How does a small protein hold on to a surface that changes character every few ångströms? That is the problem this site poses. A short helix offers a greasy patch next to a histidine and an arginine. Beside it runs the edge of a strand, whose backbone is open to hydrogen bonding, and loops bring in more positive charge. A binder has to bury the grease, answer the charge and line up with the strand, all at once.

The target is a lipoyl-binding domain-containing protein from Thermodesulfobacteriota, and the binder is a nanobody. Everything I describe, structures and outcomes alike, comes from a structure prediction model, and none of it has been tested in the laboratory.

Target sequence: MITLIQVPRHAAGLMNRVPKKIRRIILIEWLKKDGEPVDDGEPVVVLNTVKASIEMVSEASGHTFHLLKVGDRVVVGDILGVVADNRAEFLEYKKHNLNNLV

Starting nanobody, our first baseline: QVQLQESGGGLVQAGGSLRLSCAASGGTSSIAATGWFRQAPGKEREFVAASYRGDRGMYYADSVRGRFTISRDNAKNTVYLEMNSLKPEDTAVYYCAANEKDSDYIYGPEEYQFWGQGTQVTVSS

The predicted pose of the binder on its target:
């Protein structure tokens, strides 16, 4: 079972009073290594905006797999990684979802 | 009608820890966002942390990131603020706030409909 780790919709709200040309969301930290086990509700990744930080928690138990890396600039809806049962399931997900890799 | 009650404040030495609780009652299934704010004497009420029911992001002011953790126990209708590595500048009345609307702007106190009465946190040097 694949559970997405996506930039939340409300991240845009943190930037409402920030001048448009300096708005950014940066992936600043993975709290779980690539392939590391994770429980539902555990913190997995930290994003930073101009005004605040967003600590995202897993919505499922499984293994955390990265799609983006520390330092990457992101936008609302970007998929940062996934929680999957195993690496084979993750690789199958990547195979069918070559979004930003194409 | 949603009602909020904070607890867990007190006096602690710098470097210490406290956990604040915000118990919600009445219409709690309608709560979309819960936030923590604080107000020091002579200052405006400022954003500390928030969570939305509809996403898994936990939102923090930069001044508390890495030290404070917001969490939720849905079975108890309670939101927590775990405060570690406390500093004298964290001294304030801490308020729990909630909103029924799924607002895109959560760090302004004017966006919140319901407020607790506050709990005092005092960090001595």
């Amino acid at each position: 079972m694949i559970t997405l780790i996506q930039v939340p919709r409300h991240a845009a709200g943190l930037m409402n009073r920030v001048p448009k040309k300096i708005r950014r969301i940066i992936l600043i930290e993975w709290l779980k290594k690539d392939g590391e086990p994770v429980d539902d509700g555990e913190p997995v990744v930290v994003l930073n905006t101009v005004k605040a930080s967003i600590e995202m928690v897993s919505e499922a138990s499984g293994h955390t797999f990265h799609l983006l890396k520390v330092g990457d600039r992101v936008v609302v809806g970007d998929i940062l990684g996934v929680v999957a049962d195993n690496r084979a399931e993750f690789l199958e997900y990547k195979k069918h979802n070559l979004n930003n890799l194409v | 009608q949603v009602q909020l009650q904070e607890s867990g404040g007190g006096l602690v030495q710098a470097g210490g820890s406290l956990r604040l609780s915000c118990a919600a009652s009445g219409g709690t299934s309608s709560i979309a966002a819960t936030g923590w704010f604080r107000q020091a004497p002579g200052k405006e009420r400022e954003f500390v942390a928030a969570s939305y029911r509809g996403d898994r992001g936990m939102y923090y002011a930069d001044s508390v990131r890495g030290r404070f953790t917001i969490s939720r126990d849905n079975a108890k209708n309670t939101v927590y603020l775990e405060m570690n590595s406390l500093k004298p500048e964290d001294t304030a009345v801490y308020y729990c706030a909630a909103n029924e609307k799924d607002s895109d702007y959560i760090y302004g106190p004017e966006e919140y409909q319901f407020w607790g009465q506050g709990t005092q946190v005092t960090v001595s040097s």

Residue numbers simply count along each chain as shown. In the starting model, CDR2 lies along the target strand: binder residues Arg56, Met58 and Tyr60 make backbone-to-backbone hydrogen bonds with target residues Val57, Glu55 and Ser53. Binder Tyr59 packs on target His10, Leu14 and Ile54. From CDR3, binder Asp102 and Asp104 form salt bridges with target Arg9. Each mutant is compared with the current baseline, so try to guess each result before I give it.

The first mutant combines Y52H in CDR2 with Y107T in CDR3. In the baseline, binder Tyr52 packs on target His10, and binder Tyr107 packs on target Leu14 and Lys51. The predicted effect is neutral, so the baseline stays. His52 still packs on target His10 and adds a hydrogen bond to it, while Thr107 only grazes Leu14. Perhaps the polar gain offsets the packing lost with the smaller threonine.

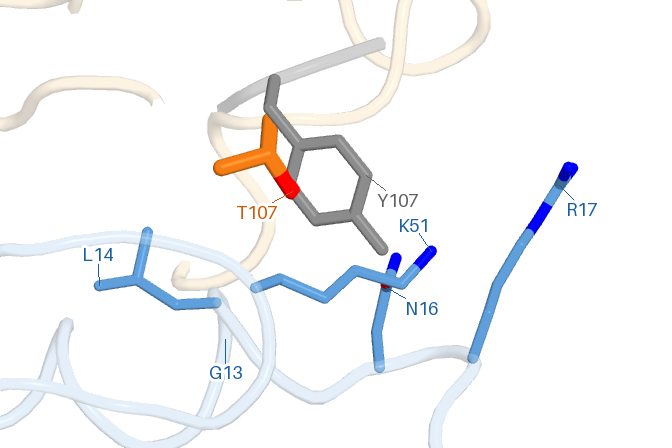
Y107T near target residues Gly13, Leu14, Asn16, Arg17 and Lys51, with the old side chain in gray, the new one in orange and the target in blue. The close-ups each come from a single predicted structure, whose polar contacts are dashed; the text goes by what most predictions agree on, which may be fewer bonds.

Next come Y59N in CDR2 and Y105D in CDR3. Binder Tyr59 packs on target His10, Leu14 and Ile54; binder Tyr105 packs on target Asn16 and Arg17. Here the predicted effect is negative, and the baseline is kept. Asn59 hydrogen-bonds to His10 but gives up the greasy contacts. Asp105 gains a salt bridge with Arg17, yet binder Asp102 loses its contacts with Arg9 and His10. A small polar side chain is probably a poor match for Leu14 and Ile54, though the pair is not separated.

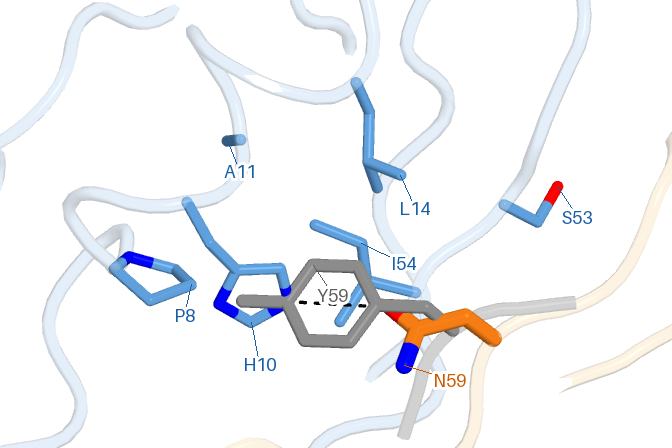
Y59N beside target residues His10, Leu14 and Ile54, with Pro8, Ala11 and Ser53 nearby.

The third mutant pairs M58R in CDR2 with Y105E in CDR3. Binder Met58 touches the target through its backbone, at Glu55, and binder Tyr105 packs on Asn16 and Arg17. For this pair the predicted effect is positive, and both replacements enter the baseline. Arg58 keeps the backbone hydrogen bond and now packs on target Val57, while Glu105 barely reaches Asn16. The longer side chain at 58 may help by covering Val57, but the pair alone cannot tell us which replacement matters.

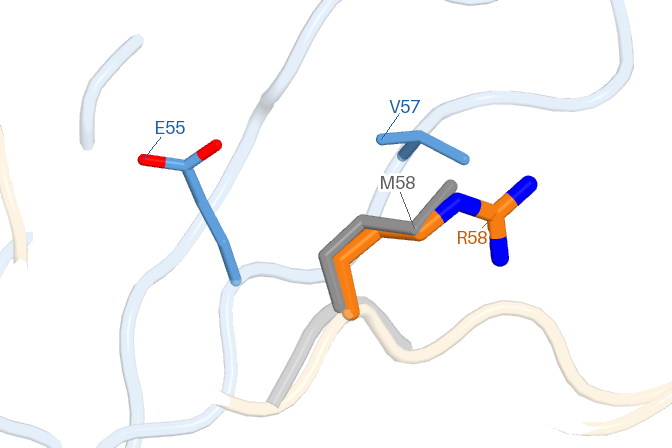
M58R next to target residues Glu55 and Val57.

Now a single replacement, R56P, also in CDR2. Binder Arg56 makes a backbone hydrogen bond with target Val57 and packs on target Glu59. The predicted effect is positive again, and Pro56 joins the baseline. It keeps both of those contacts, while binder Tyr107 loses its packing on Lys51, so the contacts do not account for the gain. One inference is that proline, being stiffer, holds this stretch of loop in place.

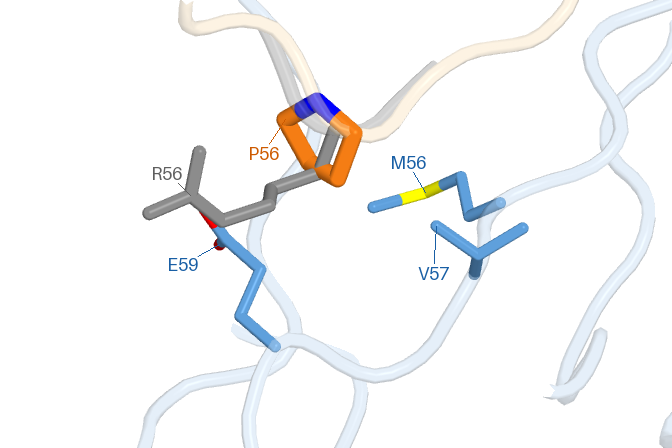
R56P beside target residues Met56, Val57 and Glu59.

S103G takes us to CDR3, where binder Ser103 only brushes target His10. As for the outcome, the predicted effect is neutral and the baseline is unchanged. Gly103 brushes His10 in the same way. The serine side chain probably does too little here to be missed.

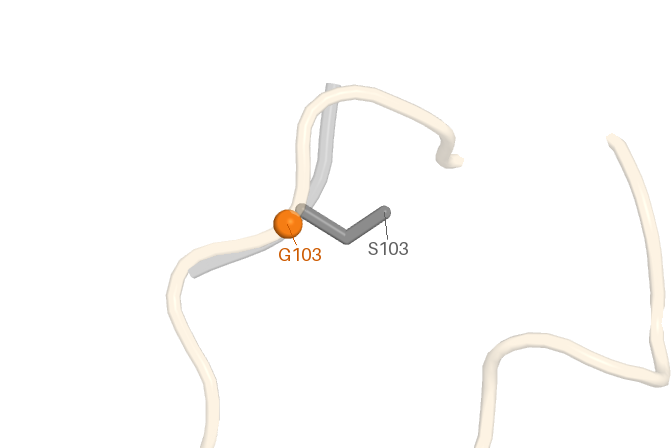
S103G in CDR3, where no target residue is close enough to be drawn.

The next mutant carries D55E in CDR2 and G108E in CDR3. Binder Asp55 packs on target Pro8 and His10 and hydrogen-bonds to His10; binder Gly108 has no steady contact. We keep the baseline, because the predicted effect is neutral. Glu55 reproduces every contact of Asp55, as its matching charge would suggest, and Glu108 finds no steady partner. Elsewhere, binder Asp104 loses its salt bridge with Arg9, while Tyr107 packs on Lys51 again.

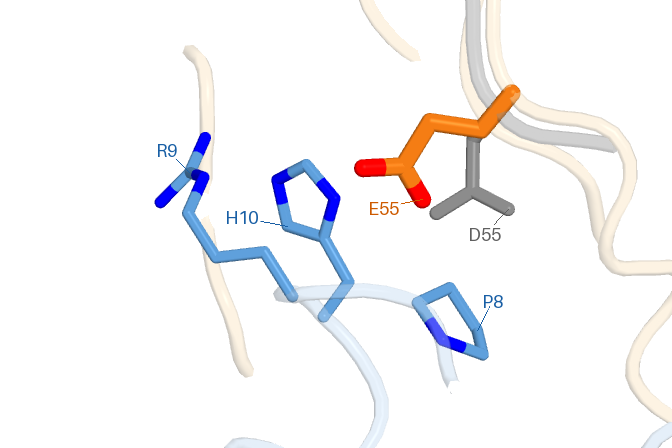
D55E near target residues Pro8, Arg9 and His10.

What about reversing a charge? D104K does that in CDR3, where binder Asp104 forms a salt bridge with target Arg9. Perhaps surprisingly, the predicted effect is neutral, and Asp104 remains in the baseline. Lys104 loses the salt bridge but makes a backbone-to-backbone hydrogen bond with target Gly13, which may compensate.

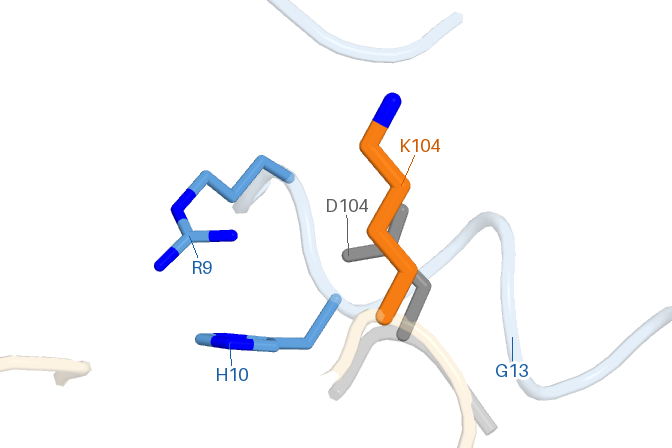
D104K near target residues Arg9, His10 and Gly13.

E105Y, on its own, puts the original tyrosine back in CDR3. Binder Glu105 hydrogen-bonds to target Asn16. Once more the predicted effect is neutral, and the glutamate stays. Tyr105 packs on Asn16 instead, so a polar group and an aromatic ring both seem able to use that neighbor. The result also hints that M58R did more than Y105E in their shared gain, without proving it.

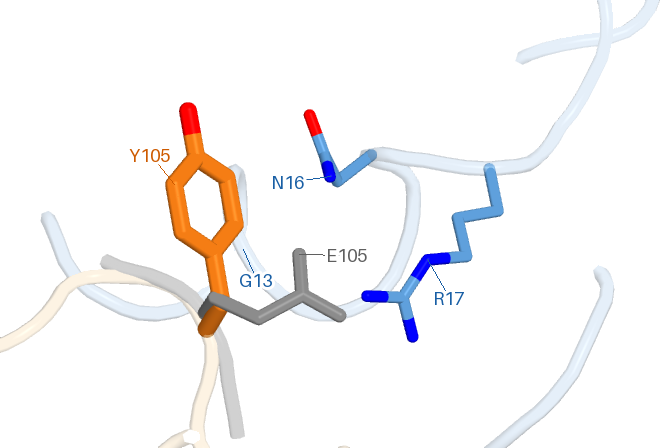
E105Y beside target residues Gly13, Asn16 and Arg17.

Then two CDR3 neighbors change together, Y107T and G108E. Binder Tyr107 packs on target Leu14, Arg17 and Ala52; binder Gly108 has no steady contact. The predicted effect is positive, and both replacements are carried forward. Yet Thr107 only skims Leu14, Lys51 and Ala52, and Glu108 still has no steady partner. Binder Asp102 gains packing on His10, while binder Tyr59 loses its own. The contacts do not explain the improvement; added negative charge near Arg17 and Lys51 may contribute.

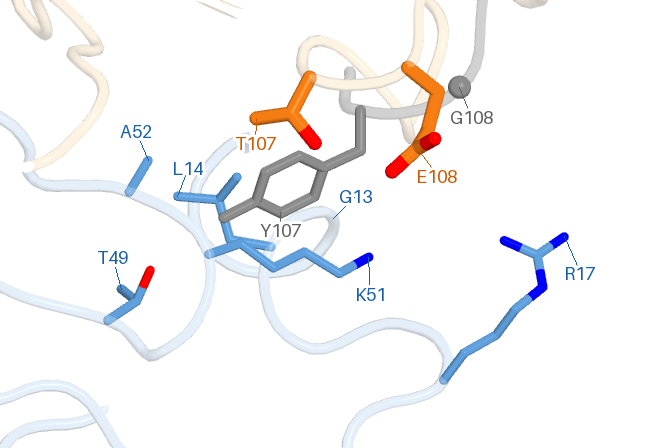
Y107T and G108E near target residues Gly13, Leu14, Arg17, Thr49, Lys51 and Ala52.

With that new baseline, we return to position 59 with Y59W, joined by I106L in CDR3. Binder Tyr59 packs on target Leu14 and Ile54, and binder Ile106 grazes Leu14. The predicted effect is negative, so neither is kept. Trp59 holds Leu14 and Ile54 and even adds Pro8 and His10, while Leu106 loses its slight touch. Binder Asp102 no longer packs on His10, and Glu105 loses its hydrogen bond to Asn16. The larger ring may fit less well, but its own contacts do not show why.

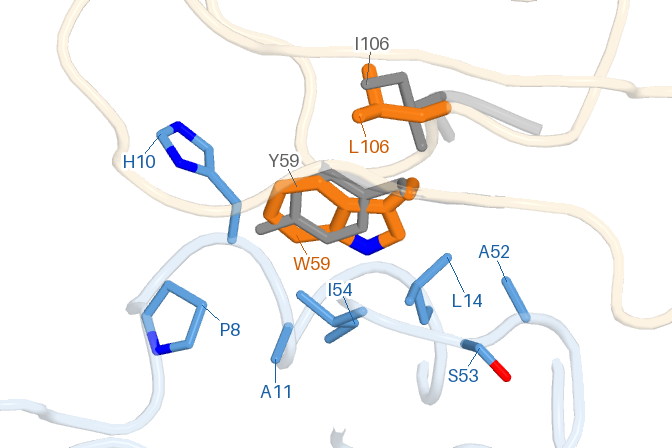
Y59W and I106L near target residues Pro8, His10, Ala11, Leu14, Ala52, Ser53 and Ile54.

Y59L comes next, together with D102E in CDR3. Binder Tyr59 packs on the same two greasy residues; binder Asp102 has a salt bridge with target Arg9 and both packs on and hydrogen-bonds to His10. This time the predicted effect is negative, and the baseline holds. Leu59 keeps Leu14 and Ile54, but Glu102 has no steady contact at all. Losing that charged partner for Arg9 is a plausible cause, even though binder Glu108 gains a salt bridge with Arg17.

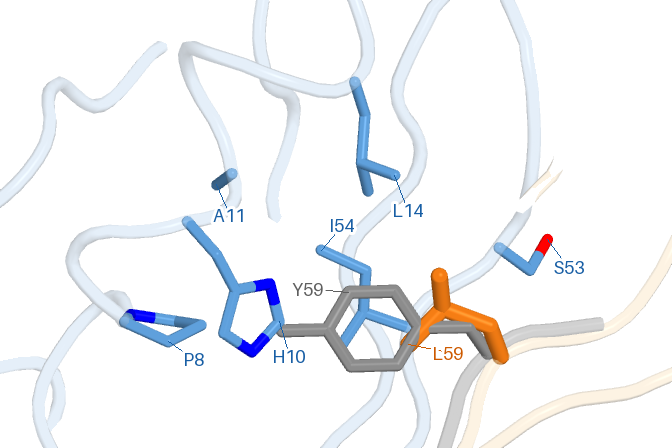
Y59L beside target residues Pro8, His10, Ala11, Leu14, Ser53 and Ile54.

Back along the strand, P56M is combined with R58K. Binder Pro56 packs on target Met56 and Glu59 and makes a backbone hydrogen bond with Val57; binder Arg58 does the same with Glu55 and packs on Val57. The baseline survives, as the predicted effect is negative. Met56 keeps its contacts and adds Ile5 and the Val57 side, whereas Lys58 keeps only its backbone bond. More contact at 56 evidently does not rescue the pair; methionine's flexibility may be a cost.

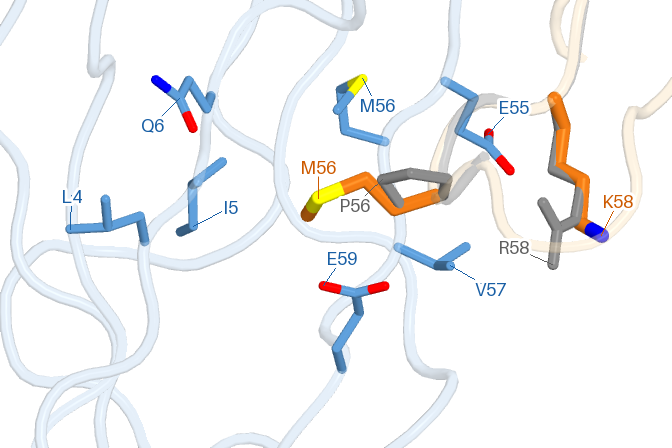
P56M and R58K near target residues Leu4, Ile5, Gln6, Glu55, Met56, Val57 and Glu59.

The following mutant has Y59D and I106T. Again binder Tyr59 packs on target Leu14 and Ile54, and binder Ile106 grazes Leu14. It is set aside, since the predicted effect is negative. Asp59 turns to His10, with packing and a hydrogen bond, but abandons Leu14 and Ile54; Thr106 still grazes Leu14. Binder Asp102 loses its own His10 contacts. A charged side chain is likely a poor substitute for an aromatic one over a greasy patch.

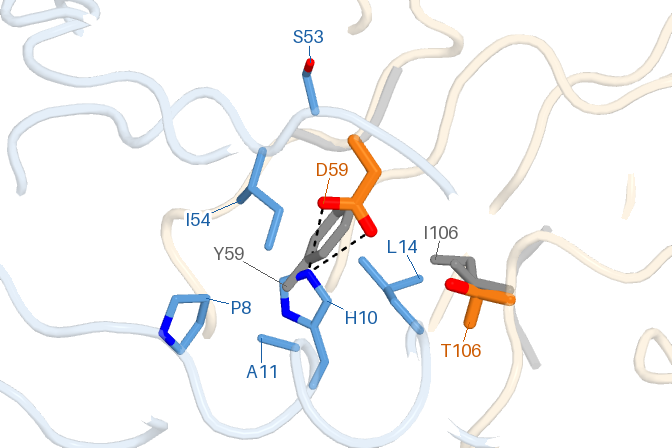
Y59D and I106T near target residues Pro8, His10, Ala11, Leu14, Ser53 and Ile54.

D104G and E105Y now change side by side. Binder Asp104 packs on target Gly13; binder Glu105 hydrogen-bonds to Asn16 and forms salt bridges with Arg17 and Lys51. You might expect a penalty, but the predicted effect is neutral, and the baseline remains. Gly104 merely skims His10, Gly13 and Leu14, while Tyr105 packs on Gly13 and Asn16. That aromatic packing may make up for the lost charge pairs.

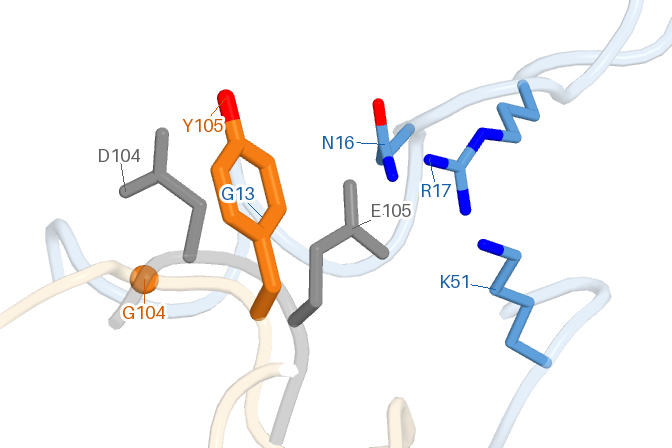
D104G and E105Y near target residues Gly13, Asn16, Arg17 and Lys51.

Two conservative replacements follow, D55E and R58K. Binder Asp55 packs on target Pro8 and His10 and hydrogen-bonds to His10; binder Arg58 has its backbone bond with Glu55 and packs on Val57. The predicted effect is neutral, and neither is adopted. Glu55 keeps the hydrogen bond and swaps packing for a salt bridge with Arg9, while Lys58 retains both contacts. Both replacements preserve charge, which may be why little changes.

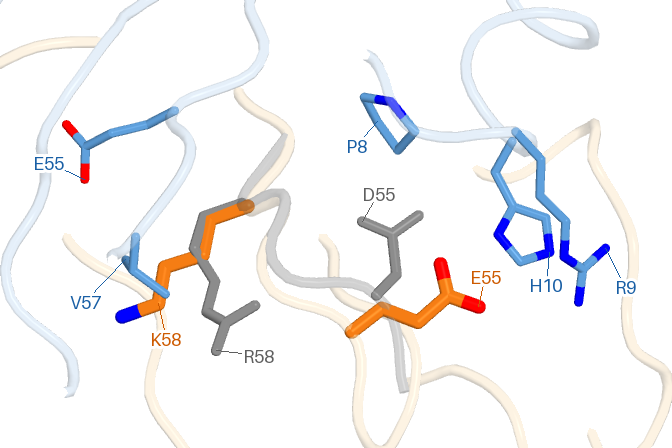
D55E and R58K near target residues Pro8, Arg9, His10, Glu55 and Val57.

R58H tests that position alone. Binder Arg58 has the same two contacts as before, with target Glu55 and Val57. For histidine, the predicted effect is neutral, so arginine stays. His58 loses the packing on Val57 but keeps the backbone hydrogen bond, which does not rely on the side chain. Binder Glu108 also picks up a salt bridge with Arg17, which may help balance the loss.

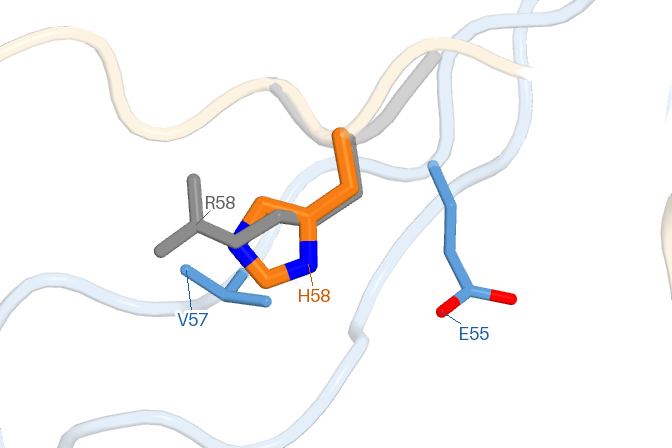
R58H beside target residues Glu55 and Val57.

Finally, Y59M is paired with D102E. Binder Tyr59 packs on target Leu14 and Ile54; binder Asp102 pairs with Arg9 and both packs on and hydrogen-bonds to His10. The predicted effect is negative, and the baseline stands. Met59 keeps both greasy contacts, and Glu102 keeps Arg9 and its packing on His10. What disappears is hydrogen bonding to His10, from both Asp102 and Asp55, which may be part of the cost.

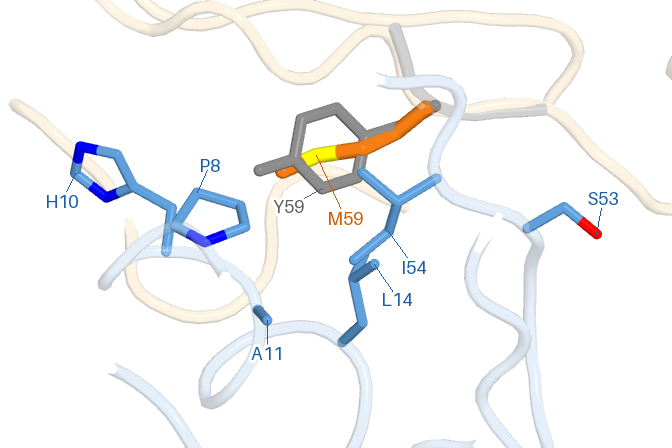
Y59M near target residues Pro8, His10, Ala11, Leu14, Ser53 and Ile54.

So the best design is the mutant that brought in Y107T and G108E, on top of M58R, Y105E and R56P. Against the starting nanobody, the predicted effect is large and positive.

Final nanobody: QVQLQESGGGLVQAGGSLRLSCAASGGTSSIAATGWFRQAPGKEREFVAASYRGDPGRYYADSVRGRFTISRDNAKNTVYLEMNSLKPEDTAVYYCAANEKDSDEITEPEEYQFWGQGTQVTVSS

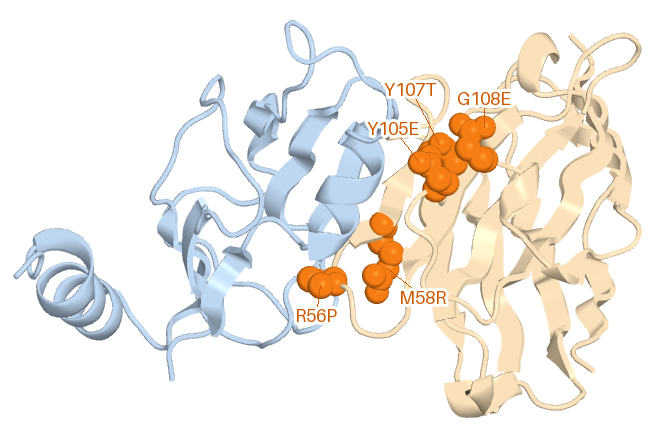
The whole final complex, with the target in pale blue, the binder in pale orange and the side chains that differ from the start as orange spheres.

What does this target want from a binder? At position 59, over target Leu14 and Ile54, the predictions favor tyrosine. Asparagine, aspartate, leucine, methionine and tryptophan all come out worse, though always alongside a second replacement. Several of them keep the greasy contacts, so packing alone is not the whole story.

Along the strand, they favor a residue at 56 that keeps the backbone bond to Val57. Proline is the clearest case, since it improves on arginine by itself; methionine is best avoided, with the caution that it was tried only with R58K. At 58, arginine arrives in a winning pair, but histidine does equally well alone, and lysine's results depend on its partner.

Facing Arg9 and His10, an acid suits position 55, where aspartate and glutamate look interchangeable. At 102, keep aspartate: glutamate appears only in losing pairs, both with Tyr59 changed. Positions 103, 104 and 105 are forgiving, and 105 accepts either glutamate or tyrosine near Asn16. Threonine at 107 with glutamate at 108 is favored as a pair, for reasons the contacts leave open.

The broader lesson is to avoid trading the tyrosine at 59 for a new polar contact, and not to judge a replacement by how many contacts it gains.